# Designing a minibinder for a bacterial MmcQ/YjbR family DNA-binding protein

Target sequence: MLPGVEESTSYGTPALKVKGKLFARLKEDGETLVVKVALEARDALVAARPGVFFVTDHYRAYPFMLVRLATVKRAELAQLLEDAWSMTAPSARKRRGGE

Starting binder sequence: SEEEEKLEKEIKKGFKEFRKLLIEAEKLLLSEPRDFKKIDELIDKLEEKLVAIQKKMDKFGEKYPKVFKEYYKLDDKEDKLVAKFEKAEEEEKN

All structures and binding outcomes described here came from computation, and none was measured.

## Helix 3 and the neighbouring loop

The binder bearing Glu86 to Asp, in helix 3, was predicted to engage the target about as tightly as the starting design, which remained the baseline. Neither could be placed reliably on the target, so no contacts could be compared.

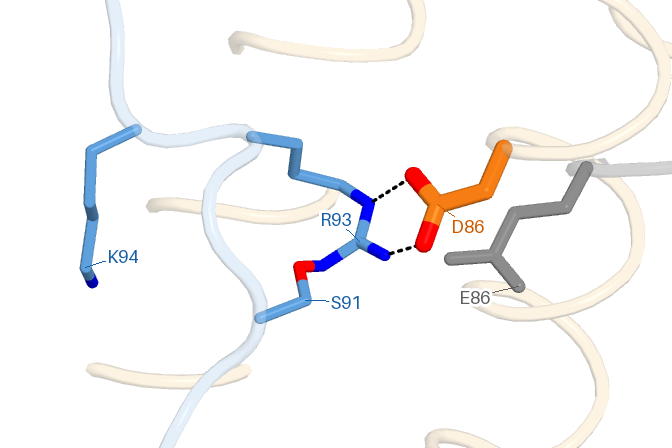
Glu86 to Asp near target Ser91, Arg93 and Lys94, with the old side chain gray, the new one orange and target residues blue. Each close-up shows one of several predicted models, with close polar atoms joined by dashes; the text goes by what most predictions agree on, which may be fewer bonds.

Lys69 to Ala, also in helix 3, greatly improved predicted binding. The binder now had a defined position, with its Ala69 against target Ala61. A methyl group may have fitted where a long, charged lysine could not. This variant became the baseline.

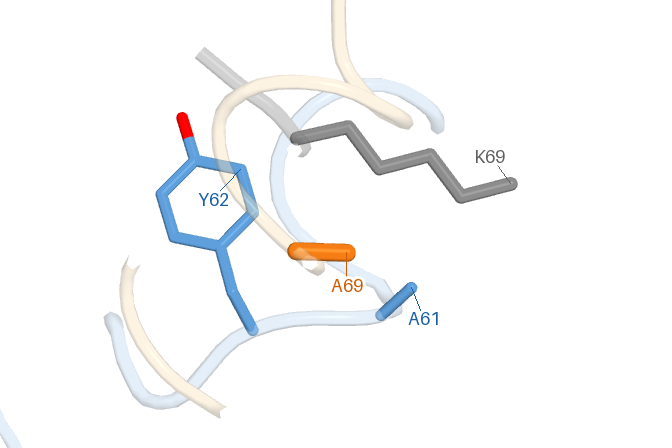
Lys69 to Ala beside target Ala61 and Tyr62.

For modelled binding, Phe60 to Asp in helix 2 was strongly detrimental. The phenylalanine had only grazed target Tyr11, yet the variant had no dependable binding position. Losing so faint a contact hardly explained this, and the baseline was kept.

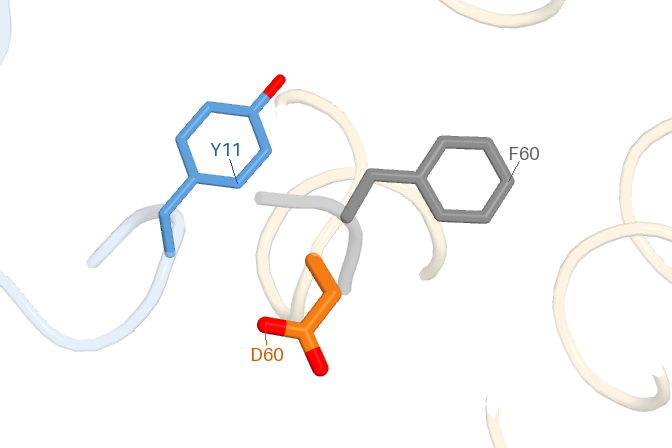
Phe60 to Asp beside target Tyr11.

The binder bearing Leu50 to Phe, Gln54 to Asn, Gly61 to Phe and Phe68 to Tyr was predicted to bind far less tightly than the baseline. The new phenylalanines rested on target Lys21 and Tyr11, and binder Tyr68 hydrogen-bonded to target Tyr11 but left His58. The shorter amide at position 54 moved its hydrogen bond from the backbone of target Leu22 to that of Gly20. Binder Asp58 lost its bonds to target Ser10 and Tyr11, perhaps displaced by the added bulk. The set was discarded.

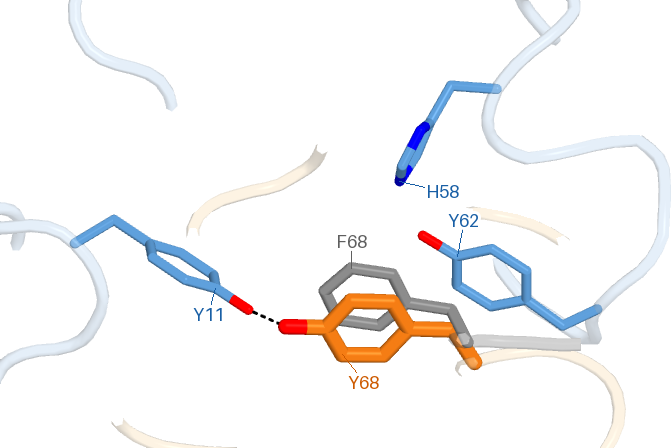
Phe68 to Tyr with target Tyr11, His58 and Tyr62.

Together, Glu48 to Asp, Tyr64 to Val, Phe68 to Met and Tyr72 to Phe impaired predicted binding and were not kept. Binder Phe72 preserved the tyrosine's packing on target Lys36, Tyr62, Pro63 and Phe64, while position 48 stayed out of contact. The changes at 64 and 68 both gave up target His58, although the methionine reached Tyr11. Binder Glu62 also lost its salt bridge to target Lys27. No single cause could be assigned.

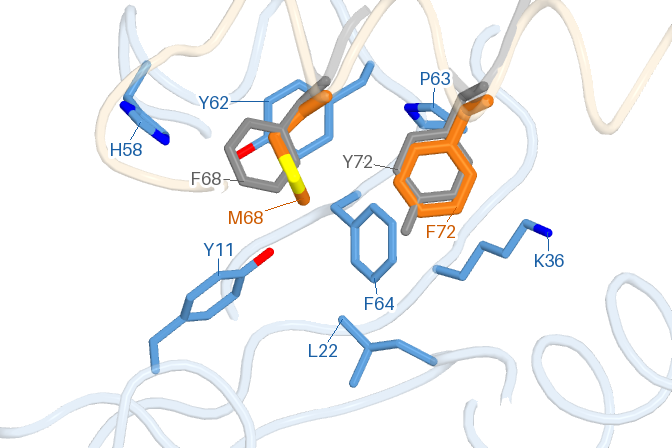
Tyr72 to Phe and Phe68 to Met among target Tyr11, Lys36, His58, Tyr62, Pro63 and Phe64.

## The target's Gly20 and C-terminal tail

For predicted binding, Val51 to Ala in helix 2 was beneficial, and it entered the baseline. Both side chains lay against target Gly20. Because glycine leaves its backbone exposed, the smaller alanine probably let the helix settle more comfortably against it.

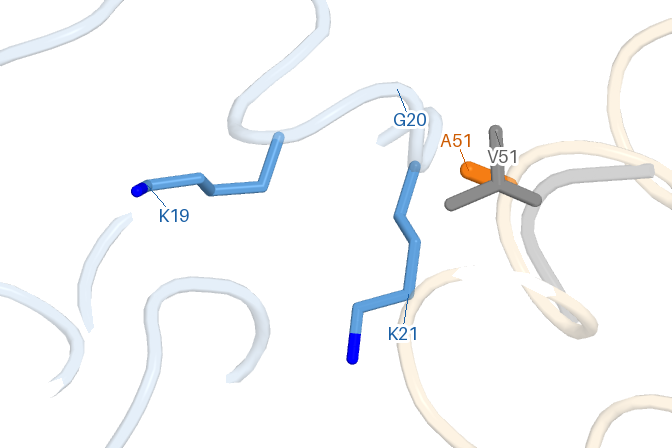
Val51 to Ala facing target Lys19, Gly20 and Lys21.

The binder bearing Glu86 to Phe was computed to hold the target far less tightly than the baseline and was set aside. The glutamate had hydrogen-bonded to target Ser91 and the Arg93 backbone, whereas the ring merely leaned on Ala92. Binder Asp40 and Ile43 also lost target Arg93, and binder Gln54 lost its bond to target Leu22. A bulky nonpolar group apparently suited this polar tail poorly.

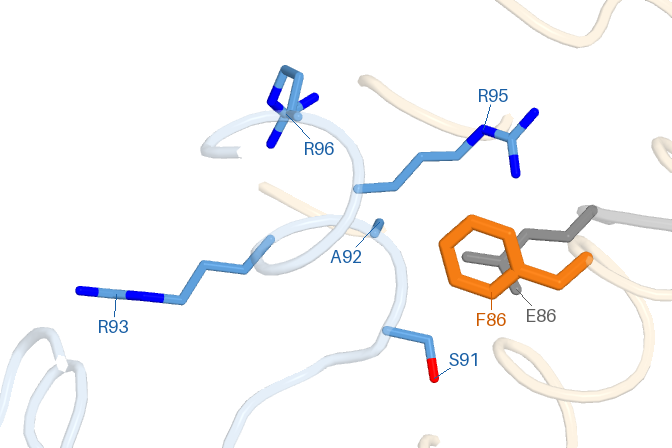
Glu86 to Phe near target Ser91, Ala92 and Arg93.

Asp40 to Ala, Glu41 to Gln, Glu62 to Ala and Phe68 to Leu jointly caused a large drop in predicted binding. Two salt bridges disappeared, from binder Asp40 to target Arg93 and from binder Glu62 to target Lys27. Binder Ala62 found target Tyr11 and a backbone bond to His58 but lost Tyr59, and binder Leu68 retained only target Tyr62. Position 41 made no lasting contact in either form. Removing acids opposite basic residues plausibly contributed, and the baseline stood.

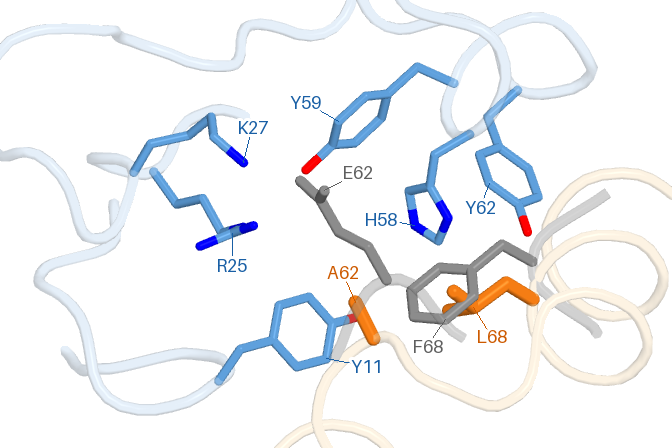
Glu62 to Ala and Phe68 to Leu near target Tyr11, Lys27, His58, Tyr59 and Tyr62.

## The target's basic residues and Tyr11

For modelled binding, Asp75 to Glu in helix 3 was beneficial and was carried forward. Both acids formed salt bridges with target Lys21 and Lys36, so the extra methylene may have allowed a more relaxed pairing. The gain came even though binder Glu86 lost its bond to the target Arg93 backbone.

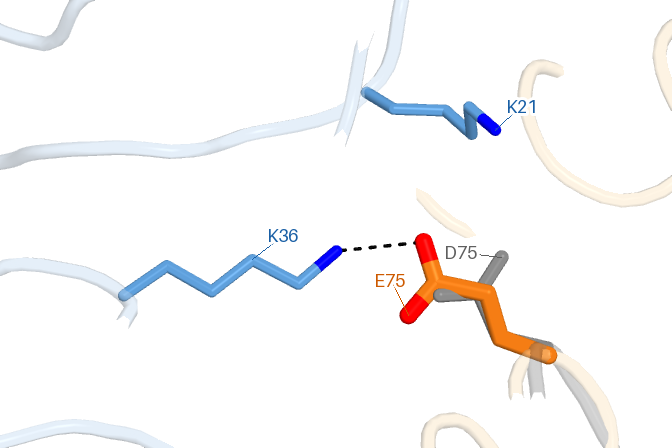
Asp75 to Glu with target Lys21 and Lys36.

The binder bearing Glu47 to Asn, Phe60 to Lys, Lys63 to Pro and Phe68 to Met was predicted to engage the target more tightly, and became the baseline. Binder Pro63 and Met68 packed on target Tyr11, which also gained contacts from binder Gln54 and Glu62. That glutamate added a hydrogen bond to target His58. Meanwhile, binder Asn47 gave up the salt bridge to target Lys21, binder Lys60 made no stable contact, and several links to target Arg93 vanished.

Enclosing the tyrosine probably outweighed these losses, but no substitution could be credited alone. Met68 had, after all, also appeared in a variant that fared worse.

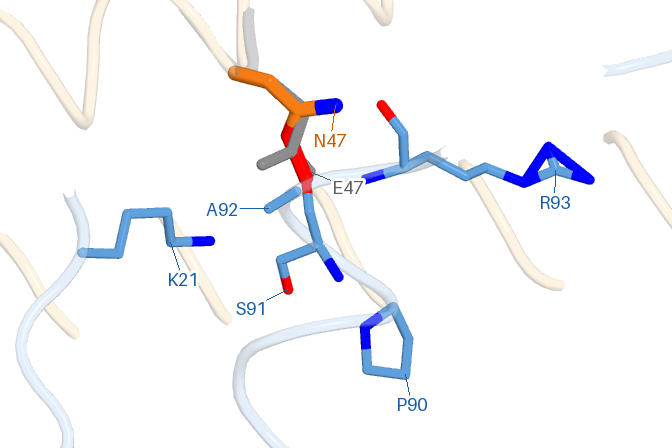
Glu47 to Asn near target Lys21 and Arg93.

Asp40 to Ser, in helix 2, made little difference to predicted binding and was not adopted. The aspartate, by now paired with target Arg96, gave way to a serine that just brushed Arg95. A salt bridge to this presumably mobile tail seemed to be worth little.

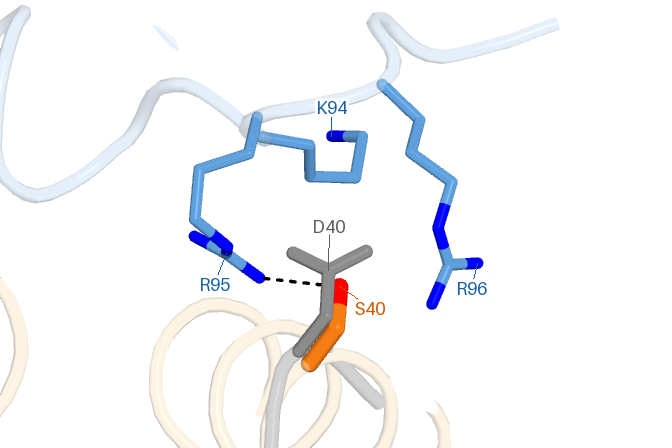
Asp40 to Ser near target Lys94, Arg95 and Arg96.

For computed binding, the combination of Ala51 to Gln, Asp58 to Tyr, Met68 to Ile and Val82 to Tyr was strongly detrimental. No reliable complex emerged, and the baseline was retained. Binder Asp58 had hydrogen-bonded to target Ser10 and paired with Lys17, and an uncharged ring could not supply that salt bridge. Glutamine may also have crowded target Gly20. The baseline's methionine had covered target Tyr11 and Tyr62, and its valine had only skimmed Arg93, but the four effects could not be separated.

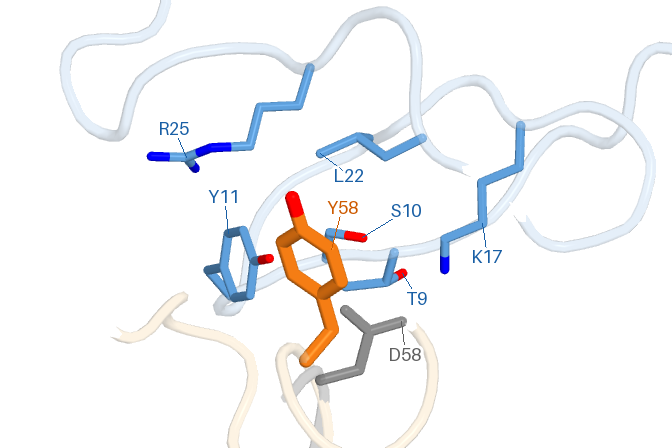
Asp58 to Tyr, with the variant overlaid on the earlier design's pose, near target Ser10, Tyr11 and Lys17.

## Helix 2 and the edge of the interface

The binder bearing Leu50 to Ala, Gln54 to Arg, Glu78 to Gln and Asp79 to Asn was predicted to bind far less tightly than the baseline and was dropped. Binder Ala50 no longer reached target Lys21. Binder Arg54 lay against that like-charged lysine, abandoning the hydrogen bond to target Tyr11. The binder shifted, losing its hold on target Gly20 and Ser10. Positions 78 and 79 had offered little contact, so the helix 2 substitutions were the likelier cause.

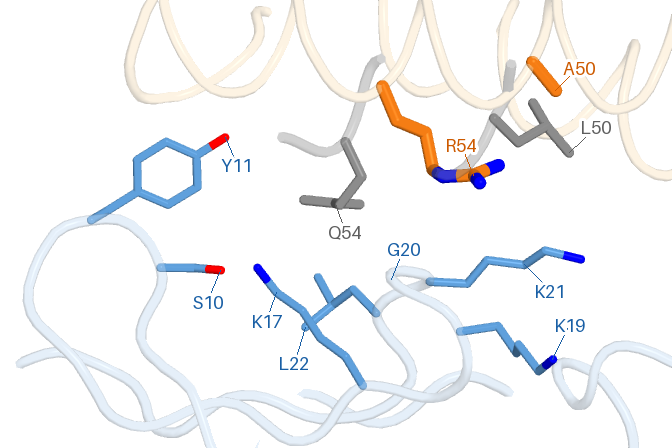
Gln54 to Arg and Leu50 to Ala near target Tyr11, Gly20 and Lys21.

Asn47 to Asp left predicted binding essentially unchanged, so the baseline kept asparagine. A glancing contact with target Lys21 became a salt bridge, but the attraction may have been offset by the cost of drawing both charges away from water.

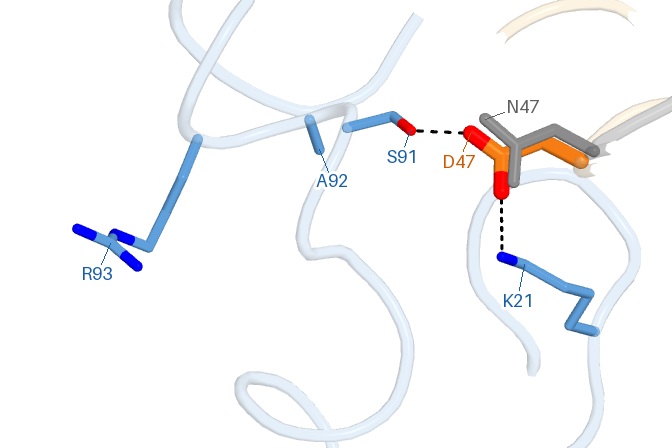
Asn47 to Asp beside target Lys21.

For modelled binding, Asn47 to Glu, Met57 to Lys, Gly61 to Pro and Met68 to Asp were together strongly detrimental and were not retained. Binder Glu47 paired with target Lys21, while positions 57 and 61 still only grazed target Tyr11. Binder Asp68 hydrogen-bonded to target Tyr11 and Tyr62 but no longer packed on the former. Binder Gln54 and Glu62 lost target Tyr11 as well, and the glutamate's bond to target His58 broke. A charge between the rings, or proline in place of a flexible loop glycine, could have disrupted this cluster.

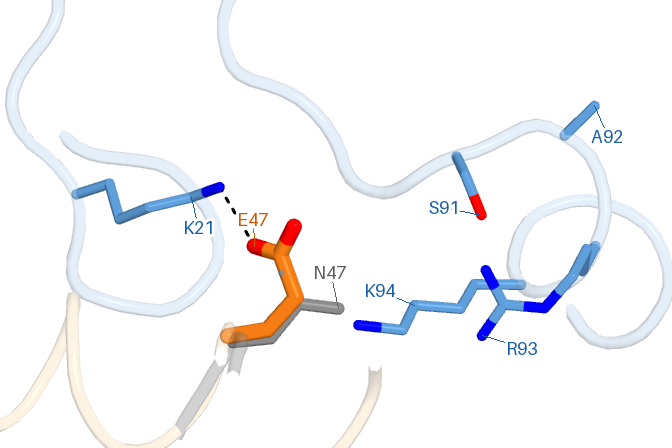
Asn47 to Glu beside target Lys21.

The binder bearing Ala51 to Thr was predicted to grip the target far less tightly, and alanine stayed. Threonine replaced the packing on target Gly20 with a hydrogen bond to the Lys19 backbone. Like valine, it branches close to the main chain, which suggested that a close fit mattered more here than an added bond.

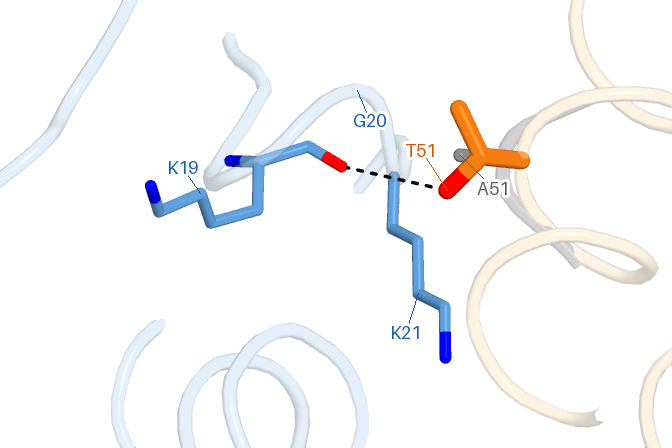
Ala51 to Thr facing target Lys19, Gly20 and Lys21.

Phe85 to Tyr, in helix 3, had no clear effect on predicted binding and was not adopted. The tyrosine rested on target Arg93 where phenylalanine had no persistent contact, but this addition at the tail apparently counted for little.

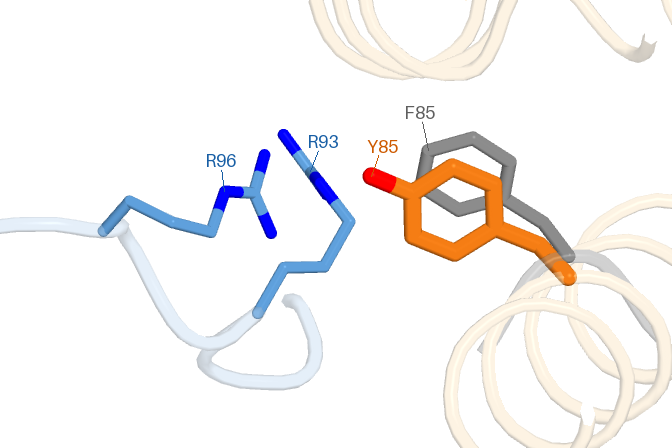
Phe85 to Tyr near target Arg93 and Arg96.

## The interface as a whole

The best design carried Glu47 to Asn, Val51 to Ala, Phe60 to Lys, Lys63 to Pro, Phe68 to Met, Lys69 to Ala and Asp75 to Glu. It had a confidently modelled interface and far better predicted binding than the start.

Final binder sequence: SEEEEKLEKEIKKGFKEFRKLLIEAEKLLLSEPRDFKKIDELIDKLNEKLAAIQKKMDKKGEPYPKVMAEYYKLEDKEDKLVAKFEKAEEEEKN

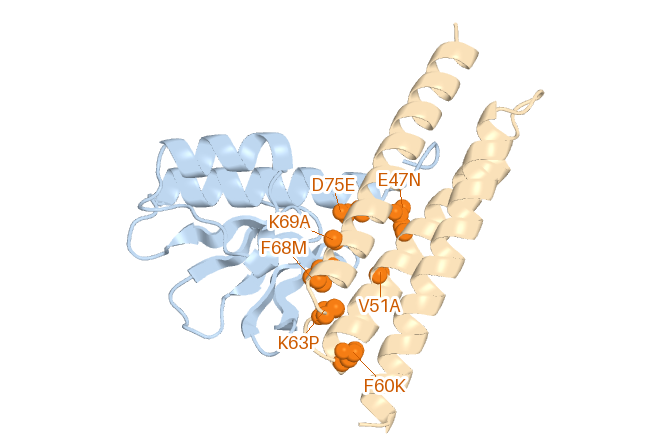
The final complex, with the target pale blue, the binder pale orange and side chains that differ from the start as orange spheres.

The clearest preferences in the predictions, each isolated by a single substitution, were for alanine at binder positions 51 and 69, facing target Gly20 and Ala61, and glutamate at 75, facing target Lys36.

On less direct evidence, they favored surrounding target Tyr11 with a hydrogen-bonding Gln54 and packing from Glu62, Pro63 and Met68. Binder Tyr72 supplied a ring against target Lys36, Tyr62, Pro63 and Phe64, and binder Leu50 a nonpolar contact with target Lys21. Acids at binder positions 58 and 62 complemented target Lys17 and Arg25 while hydrogen-bonding to Ser10 and His58.

The predictions disfavored branched side chains at binder position 51, lysine at 69, aspartate at 60 and phenylalanine at 86. They gave little reward for a salt bridge from 40 or 47, and extra hydrogen bonds did not rescue variants that lost close packing on the target's Gly20 or Tyr11.